An arginine on a helix of the signal recognition particle 19 kDa protein, from a Thermoplasmata archaeon, lies where two loops of a nanobody converge. All structures and outcomes here are computed, so every verdict on binding is a prediction rather than a measurement.

Target: MVGARDGYFILYPQYFDSRISRGEGRRVPREMAVKRPNAIDVFHAAQTAGFDPELDPDSHHPAFWFHKAGRVLISIDNVDGTKAGLIRVIARYMKK

Starting nanobody: QVQLQESGGGLVQAGGSLRLSCAASGSTLNDYVVGWYRQAPGKQRELVAVIYEDFTNKADSVKGRFTISRDNAKNTVYLQMDSLRPEDTAVYYCNALHILDPDGEYWGQGTQVTVSS

Folding the sequences together gives this model.
């Protein structure tokens, strides 16, 4: 459920949230994170970084099921490298 | 602060290849998301490819033809352009975004690529 779907990396806003710990779902250092990110922020950053993202606005991160935060899907076919690298690049573009 | 110098542009026949270089001074590119952009006459600047550490992404229009890579010892990022088409004719720019500093964005002066039929 959490993680890659067949052919896609799945990105949750929690990955980029400076307000939570890594144990709570953050996947970048706090200095790379942003305050109160939402799925639309992630989607726009991905577009700006040259990805062709899909927005899934009603999805929940499993650890935060009570927050309707949404998620973004990025095709694995368009990426060379790791999900961690993808996340760090997206984080930079979120810091506009 | 980093200074970026592009090189490797020129005139090439369709189907040919060129390798662009973006050499950096003043700071290591390890701390930057580095991108190649291009701007054709009368068009907006568009992203071609990005690299950060071992992660890369490319625009759909260049997938399978262009490869972005980095040589950390030379502090240089490359764009290998194969199977060139007249539509690839543009000024190519190197861009560096400091991974932590939101104001840390730097551009090279650009290098012309012209692809003749």
């Amino acid at each position: 459920m959490v993680g890659a779907r067949d052919g896609y990396f799945i990105l949750y806003p929690q990955y980029f949230d400076s307000r939570i710990s890594r144990g709570e779902g953050r996947r970048v250092p706090r200095e790379m994170a942003v305050k109160r990110p939402n799925a639309i922020d992630v989607f726009h950053a991905a577009q700006t970084a040259g990805f062709d993202p899909e927005l899934d606005p009603d999805s929940h991160h499993p650890a935060f099921w009570f927050h309707k935060a949404g998620r973004v899907l990025i095709s694995i076919d368009n990426v060379d490298g790791t999900k961690a690298g993808l996340i760090r690049v997206i984080a930079r573009y979120m810091k506009k | 602060q980093v200074q970026l110098q592009e090189s490797g542009g020129g005139l090439v026949q369709a189907g040919g290849s060129l390798r662009l270089s973006c050499a950096a001074s003043g700071s290591t590119l390890n701390d930057y998301v580095v991108g190649w952009y291009r701007q054709a006459p009368g068009k907006q600047r568009e992203l071609v490819a990005v690299i950060y550490e071992d992660f890369t992404n490319k625009a759909d229009s260049v997938k399978g033809r262009f490869t972005i890579s980095r040589d950390n010892a030379k502090n240089t990022v490359y764009l290998q352009m194969d199977s060139l088409r007249p539509e690839d004719t543009a000024v190519y720019y190197c861009n560096a975004l400091h991974i932590l500093d939101p104001d840390g964005e730097y551009w090279g002066q650009g290098t012309q690529v012209t692809v003749s039929s």

That arginine is target Arg92, which hydrogen bonds to the nanobody's CDR3 backbone. CDR2 lies against the same helix and the loops around target Phe51 and Asp80. Numbering is sequential along each chain, not an antibody scheme. Each trial mutates the current lead, the best nanobody so far.

## Trial 1

In CDR3, leucine 97 goes to phenylalanine and histidine 98 to valine. Leu97 packs against target Arg92 and Tyr93, and the His98 backbone bonds to Arg92. The predicted interface is far worse than the current lead's. No reliable pose emerges, and neither mutation can be singled out.

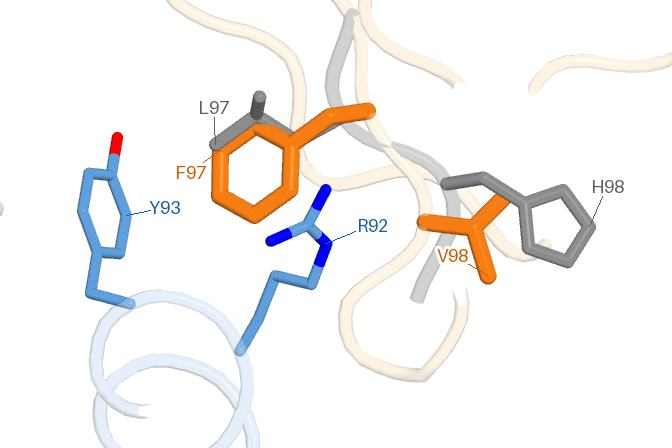
Phe97 and Val98 overlaid on the earlier pose near target Arg92 and Tyr93, with old side chains gray, new ones orange and target residues blue. Each close-up shows one of several predicted models, with close polar atoms joined by dashes; the text follows the consensus of the predictions, so the two can differ.

## Trial 2

This trial changes valine 33 to proline in CDR1 and aspartate 54 to isoleucine in CDR2. Val33 rests on target Val89 and Arg92, while Asp54 grazes target Asp80 and Gly81. Predicted affinity is much lower, with no dependable pose. Proline lacks a backbone NH and may disturb the local fold.

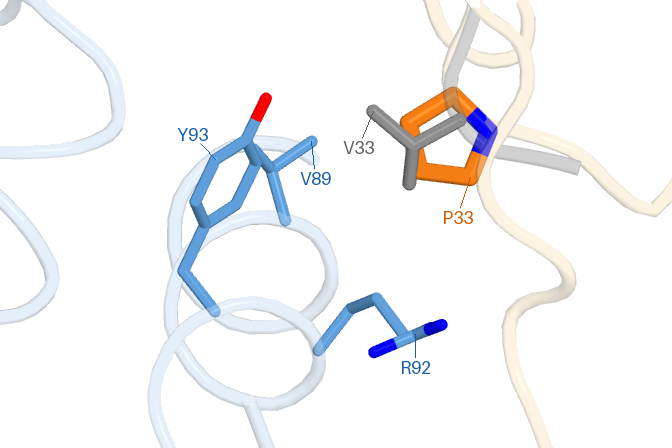
Valine 33 to proline, beside target Val89, Arg92 and Tyr93.

## Trial 3

Leucine 97 becomes aspartate and isoleucine 99 glutamate, replacing CDR3 side chains that touch target Arg92 and Tyr93, and Met32, respectively. The modelled interface is far less stable and its pose uncertain. Carboxylates are costly to bury and probably substitute poorly for nonpolar packing, even near an arginine.

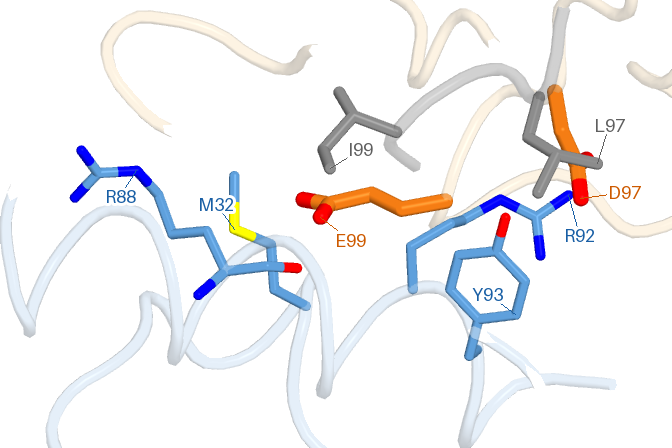
Asp97 and Glu99 overlaid on the earlier pose, with target Met32, Arg88, Arg92 and Tyr93.

## Trial 4

Phenylalanine 55 goes to tyrosine. This CDR2 residue sits in a pocket of target Phe51, Val79, Gly85, Leu86 and Val89. Predicted binding declines sharply, and no convincing pose remains. The only addition is a hydroxyl, which may lack room or a polar partner there.

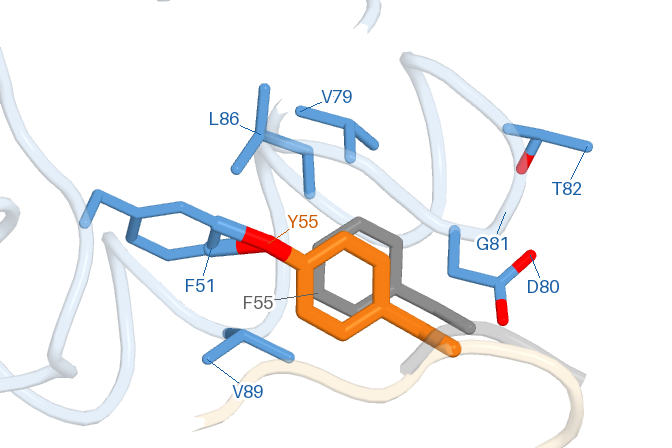
Phenylalanine 55 to tyrosine, among target Phe51, Val79, Leu86 and Val89.

## Trial 5

CDR3 takes leucine 97 to glutamine, aspartate 101 to glutamate and glycine 104 to aspartate. All three originals meet target Arg92, through packing, a backbone hydrogen bond and a glancing touch, respectively. The predicted effect is strongly unfavorable. Without a trustworthy pose, lost leucine packing is only one candidate cause.

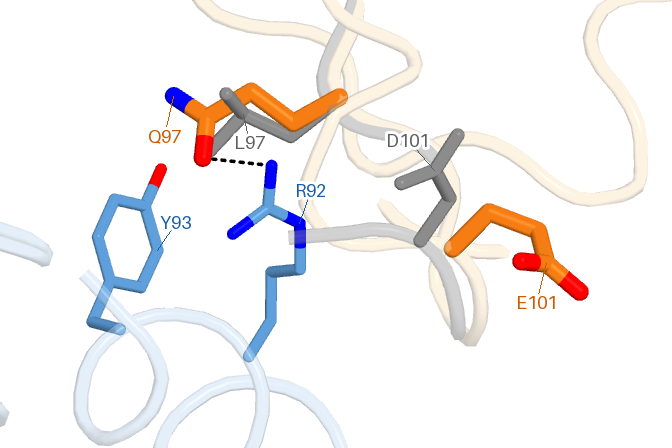
Gln97 and Glu101 replacing leucine and aspartate near target Arg92 and Tyr93.

## Trial 6

Phenylalanine 55, in the pocket between target Phe51 and Leu86, goes to methionine. The predicted interface is better, and this becomes the current lead. Met55 touches the same target residues, and nanobody Asn57 gains a hydrogen bond to the target Ala49 backbone. A flexible nonpolar chain may let the loop settle more comfortably.

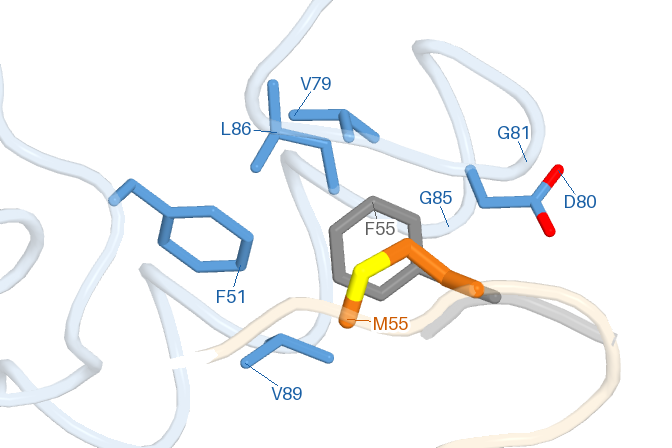
Phenylalanine 55 to methionine, among target Phe51, Val79, Leu86 and Val89.

## Trial 7

Threonine 56 becomes aspartate in CDR2 and proline 102 isoleucine in CDR3. Their backbones bond to target Asp80 and Arg92, respectively. Computed affinity is much lower. Both bonds survive and Ile102 reaches target Lys95, but Asp56 puts a negative charge beside Asp80. Repulsion is a likely cause, though not isolated.

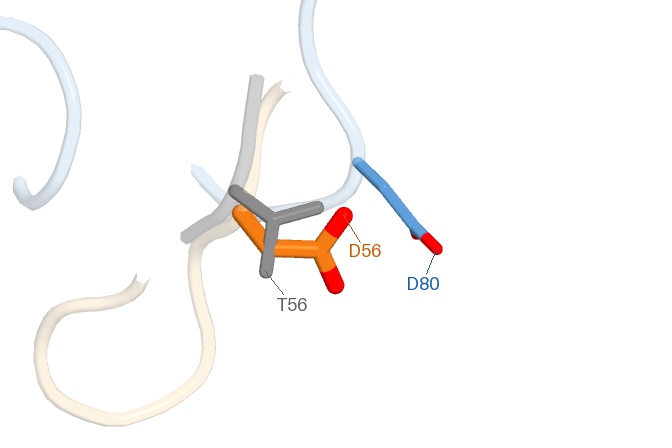
Threonine 56 to aspartate, beside target Asp80.

## Trial 8

Valine 50 goes to phenylalanine in CDR2, where the valine only skims target Ala49, Val89 and Tyr93. The modelled interface is far less stable. The ring packs against target Ala49, Phe51 and Val89, but nanobody Val33 loses target Val89 and Arg92, and nanobody Tyr52 loses target Arg88. In this setting, the bulk seems to push its neighbors off the helix.

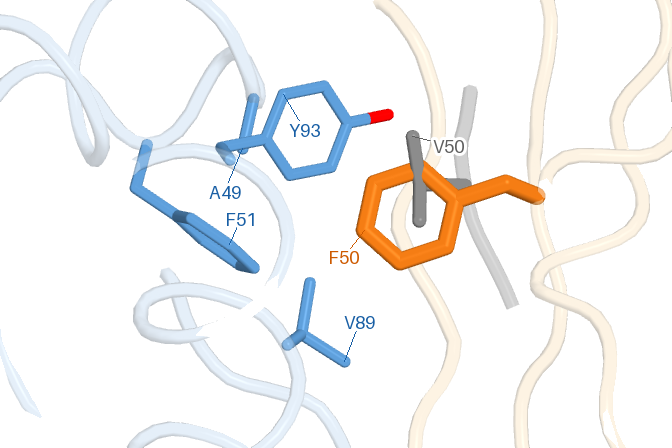
Valine 50 to phenylalanine, with target Ala49, Phe51, Val89 and Tyr93.

## Trial 9

Valine 33 becomes isoleucine and asparagine 57 phenylalanine. Val33 lies on target Val89 and Arg92, while Asn57, in CDR2, touches target Phe51 and bonds to the Ala49 and Gly50 backbone. Predicted binding improves, and both mutations join the current lead. Ile33 keeps the valine's partners, Phe57 packs on target Phe51 and Asn78, and nanobody Asp54 gains a bond to target Thr82. Added nonpolar surface may outweigh the lost hydrogen bonds, though the credit cannot be divided.

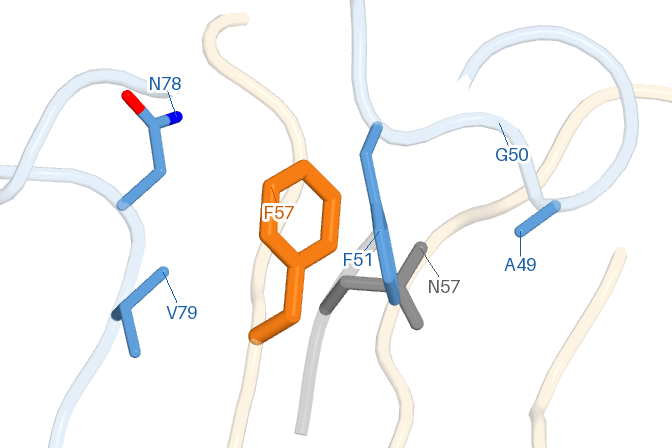
Asparagine 57 to phenylalanine, with target Ala49, Gly50, Phe51 and Asn78.

## Trial 10

Proline 102, now only brushing target Arg92, goes to arginine. The predicted effect is about neutral, so the current lead stands. Arg102 bonds to Arg92 through its own backbone and also to the target Lys95 backbone. These bonds may be too exposed to add much.

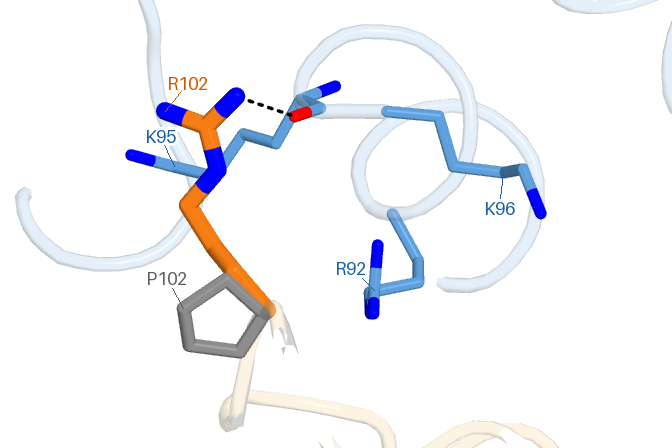
Proline 102 to arginine, near target Arg92, Lys95 and Lys96.

## Trial 11

This trial changes isoleucine 33 to leucine, threonine 56 to histidine and leucine 100 to phenylalanine. The originals meet target Val89 and Arg92, the Asp80 backbone, and Glu31 and Met32, respectively. The predicted interface is far worse. With three contact points reshaped and no reliable pose, the cause is unresolved.

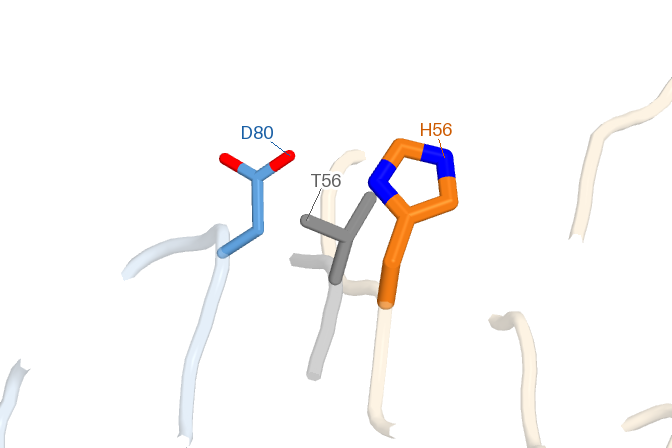
Threonine 56 to histidine, beside target Asp80.

## Trial 12

In CDR3, histidine 98 goes to aspartate and leucine 100 to asparagine. The His98 backbone bonds to target Arg92, and Leu100 covers target Glu31 and Met32. Predicted affinity is lower. Asp98 keeps the backbone bond, but Asn100 finds no steady partner, so lost nonpolar contact is the likelier explanation.

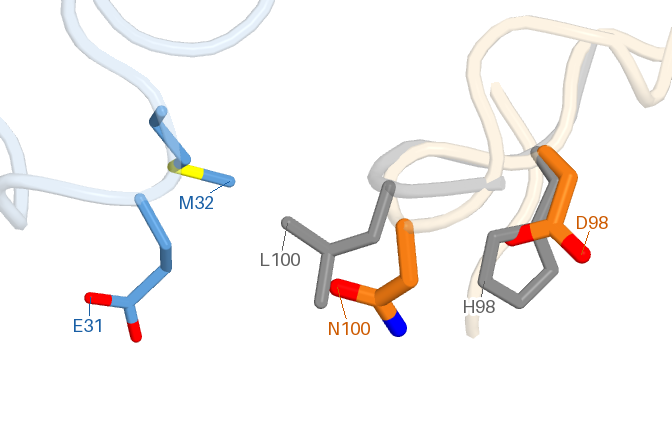
Asn100 and Asp98 replacing leucine and histidine, with target Glu31 and Met32.

## Trial 13

CDR2 takes tyrosine 52 to serine, aspartate 54 to glutamate and lysine 58 to arginine. Tyr52 packs on target Arg88 and Val89, Asp54 bonds to target Thr82, and Lys58 engages target Asn78 and Asp80. The modelled interface is about as stable as before, and nothing is kept. Ser52 gives up the packing and Arg58 the Asp80 salt bridge, while Glu54 takes over nanobody Glu53's salt bridge to target Arg88 and gains backbone pairing with Thr82. Gains and losses may cancel.

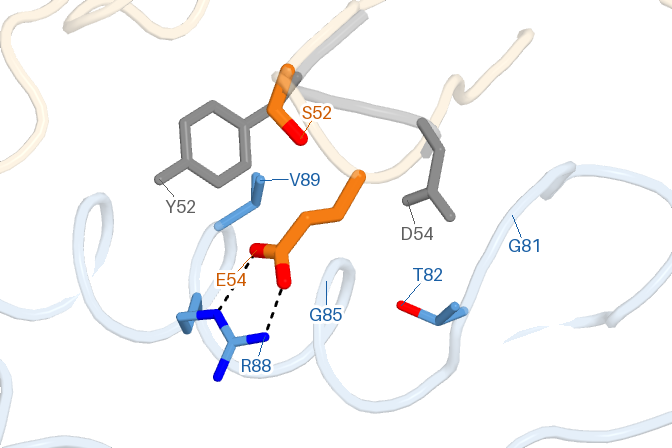
Glu54 and Ser52 replacing aspartate and tyrosine, near target Thr82, Arg88 and Val89.

## Trial 14

Aspartate 54, which bonds to and rests on target Thr82, goes to serine. Predicted binding holds steady, and the current lead stays. Ser54 only grazes the target loop, suggesting that the Thr82 bond contributes little.

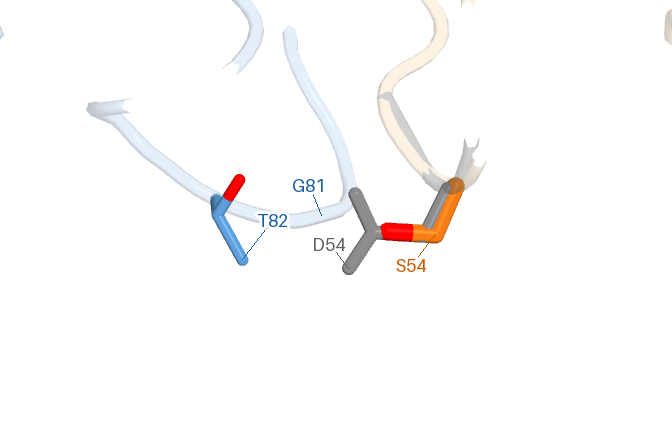
Aspartate 54 to serine, near target Gly81 and Thr82.

## Trial 15

Aspartate 31 becomes asparagine, glutamate 53 aspartate and aspartate 54 glycine. Asp31, in CDR1, has no steady partner, Glu53 forms a salt bridge with target Arg88, and Asp54 bonds to target Thr82. The predicted effect is roughly nil, and the current lead is unchanged. Both polar links vanish while nanobody Ile99 gains packing on target Met32. Perhaps water competes well for those links.

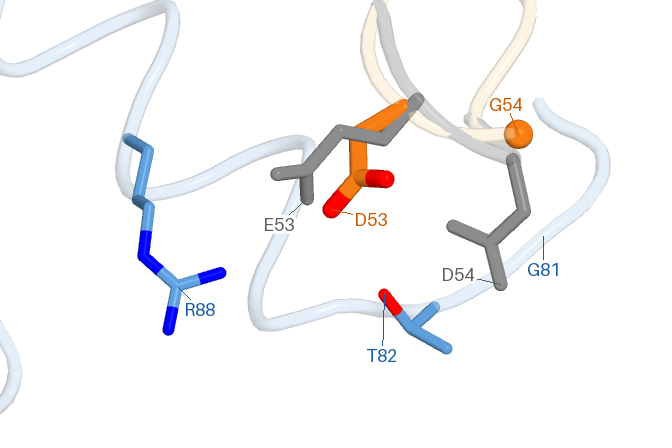
Gly54 and Asp53 replacing aspartate and glutamate, near target Gly81, Thr82 and Arg88.

## Trial 16

CDR2 takes valine 50 to phenylalanine, aspartate 54 to serine and methionine 55 to phenylalanine. Val50 skims target Phe51, Asp54 bonds to target Thr82, and Met55 occupies the pocket beside target Leu86. The predicted interface is better, making this the current lead.

Nanobody Phe50, Phe55 and Phe57 now all pack on target Phe51, and Phe57 extends to target Gly50 and Val79. Ser54 alone was neutral, so the rings probably act together. Both new phenylalanines fared worse than the residues they replace before Ile33 and Phe57 were present, which suggests their value depends on their neighbors.

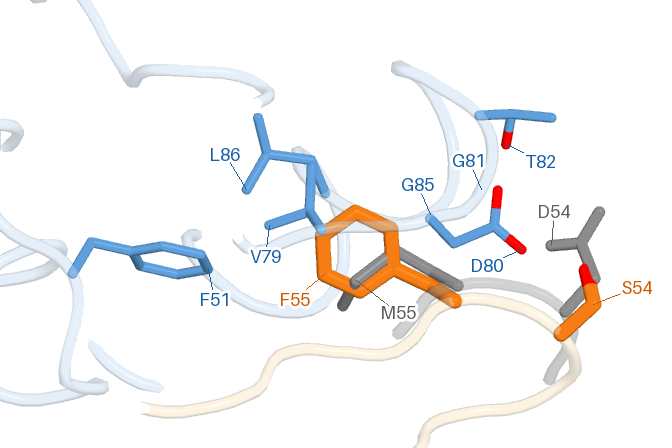
Phe55 and Ser54 replacing methionine and aspartate, with target Phe51, Val79, Thr82 and Leu86.

## Trial 17

Leucine 97, against target Arg92 and Tyr93, goes to phenylalanine. Predicted affinity is about the same, so leucine stays. The ring keeps both contacts, apparently serving as equivalent nonpolar bulk. This casts suspicion on Val98 in trial 1, although that trial used a different lead.

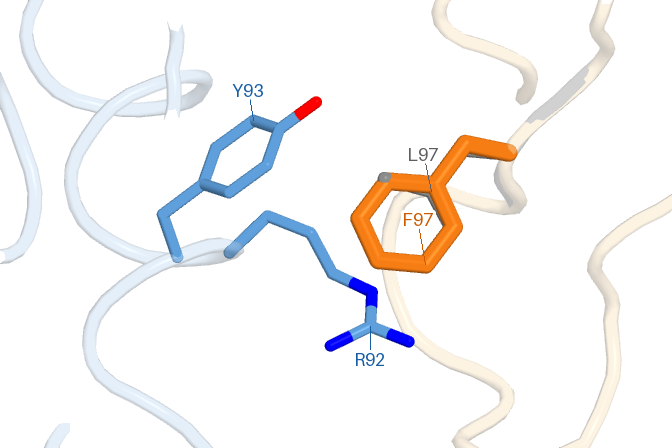
Leucine 97 to phenylalanine, against target Arg92 and Tyr93.

## Trial 18

Alanine 59, a CDR2 residue just touching target Asn78, goes to valine. The modelled interface is about as stable, and alanine is retained. Val59 makes no closer contact, while nanobody Phe57 loses target Val79 and nanobody Lys63 loses target Asn78. The position appears peripheral.

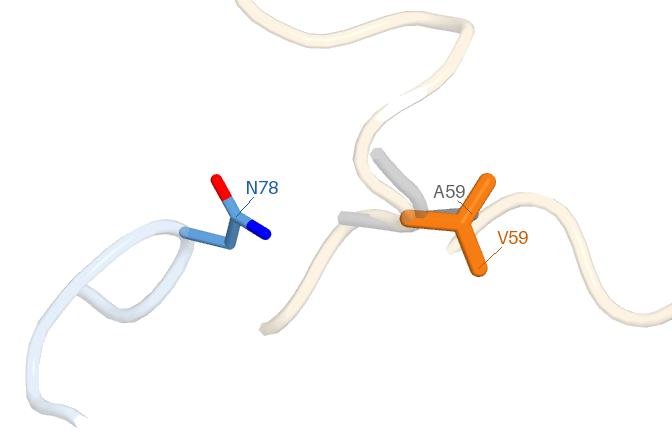
Alanine 59 to valine, near target Asn78.

## Trial 19

Tyrosine 52 becomes threonine and leucine 97 proline. Tyr52 bonds to target Arg88 and packs on it and Val89, while Leu97 lies on target Arg92 and Tyr93. Predicted binding declines. Both replacements hardly reach the helix, and nanobody Ile99 and Asp101 lose target Met32 and Arg92, respectively. Since Ser52 was tolerated alongside other mutations, proline distorting CDR3 is a plausible but unproven cause.

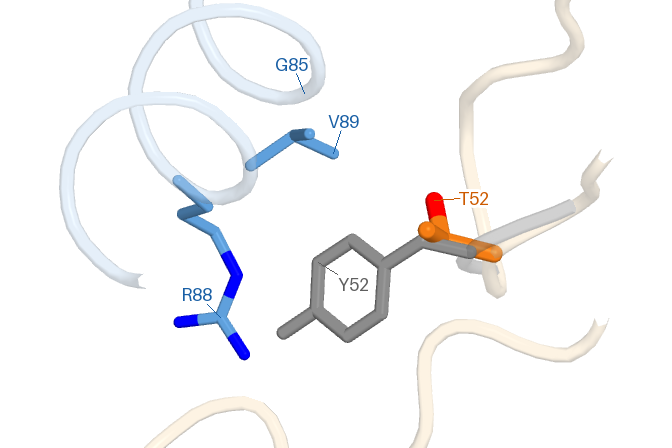
Tyrosine 52 to threonine, near target Gly85, Arg88 and Val89.

## What the target wants

The best design comes from trial 16. It differs from the start by Ile33, Phe50, Ser54 and Phe57, and is predicted to bind far better, in a confidently modelled pose.

Best design: QVQLQESGGGLVQAGGSLRLSCAASGSTLNDYIVGWYRQAPGKQRELVAFIYESFTFKADSVKGRFTISRDNAKNTVYLQMDSLRPEDTAVYYCNALHILDPDGEYWGQGTQVTVSS

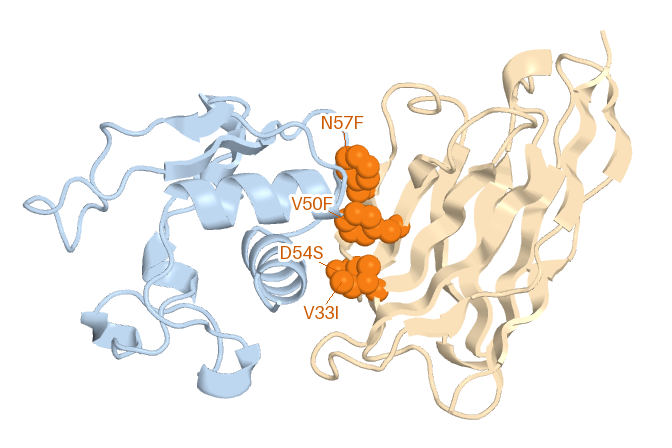
The whole final complex, with the target pale blue, the nanobody pale orange and side chains that differ from the start as orange spheres.

The predictions favor nonpolar coverage of target Phe51 and the adjacent helix. Nanobody position 55 suits methionine or phenylalanine, and phenylalanines at 50, 55 and 57 do best as a group, with Ile33 on target Val89 and Arg92. In CDR3, they favor leucine or phenylalanine at 97 against target Arg92 and Tyr93, and aliphatic residues at 99 and 100 against target Met32.

Backbone hydrogen bonds persist in the better models, from nanobody 98 and 101 to target Arg92, and from 56 and 58 to target Asp80 and Asn78. Nanobody positions 53, 54, 59 and 102 tolerate some change without predicted gain.

The predictions argue against tyrosine at 55 and against phenylalanine at 50 without supporting neighbors. Less certainly, because these came in combinations, they disfavor an acid at 56, proline at 33 or 97, and polar residues at 97, 99 or 100.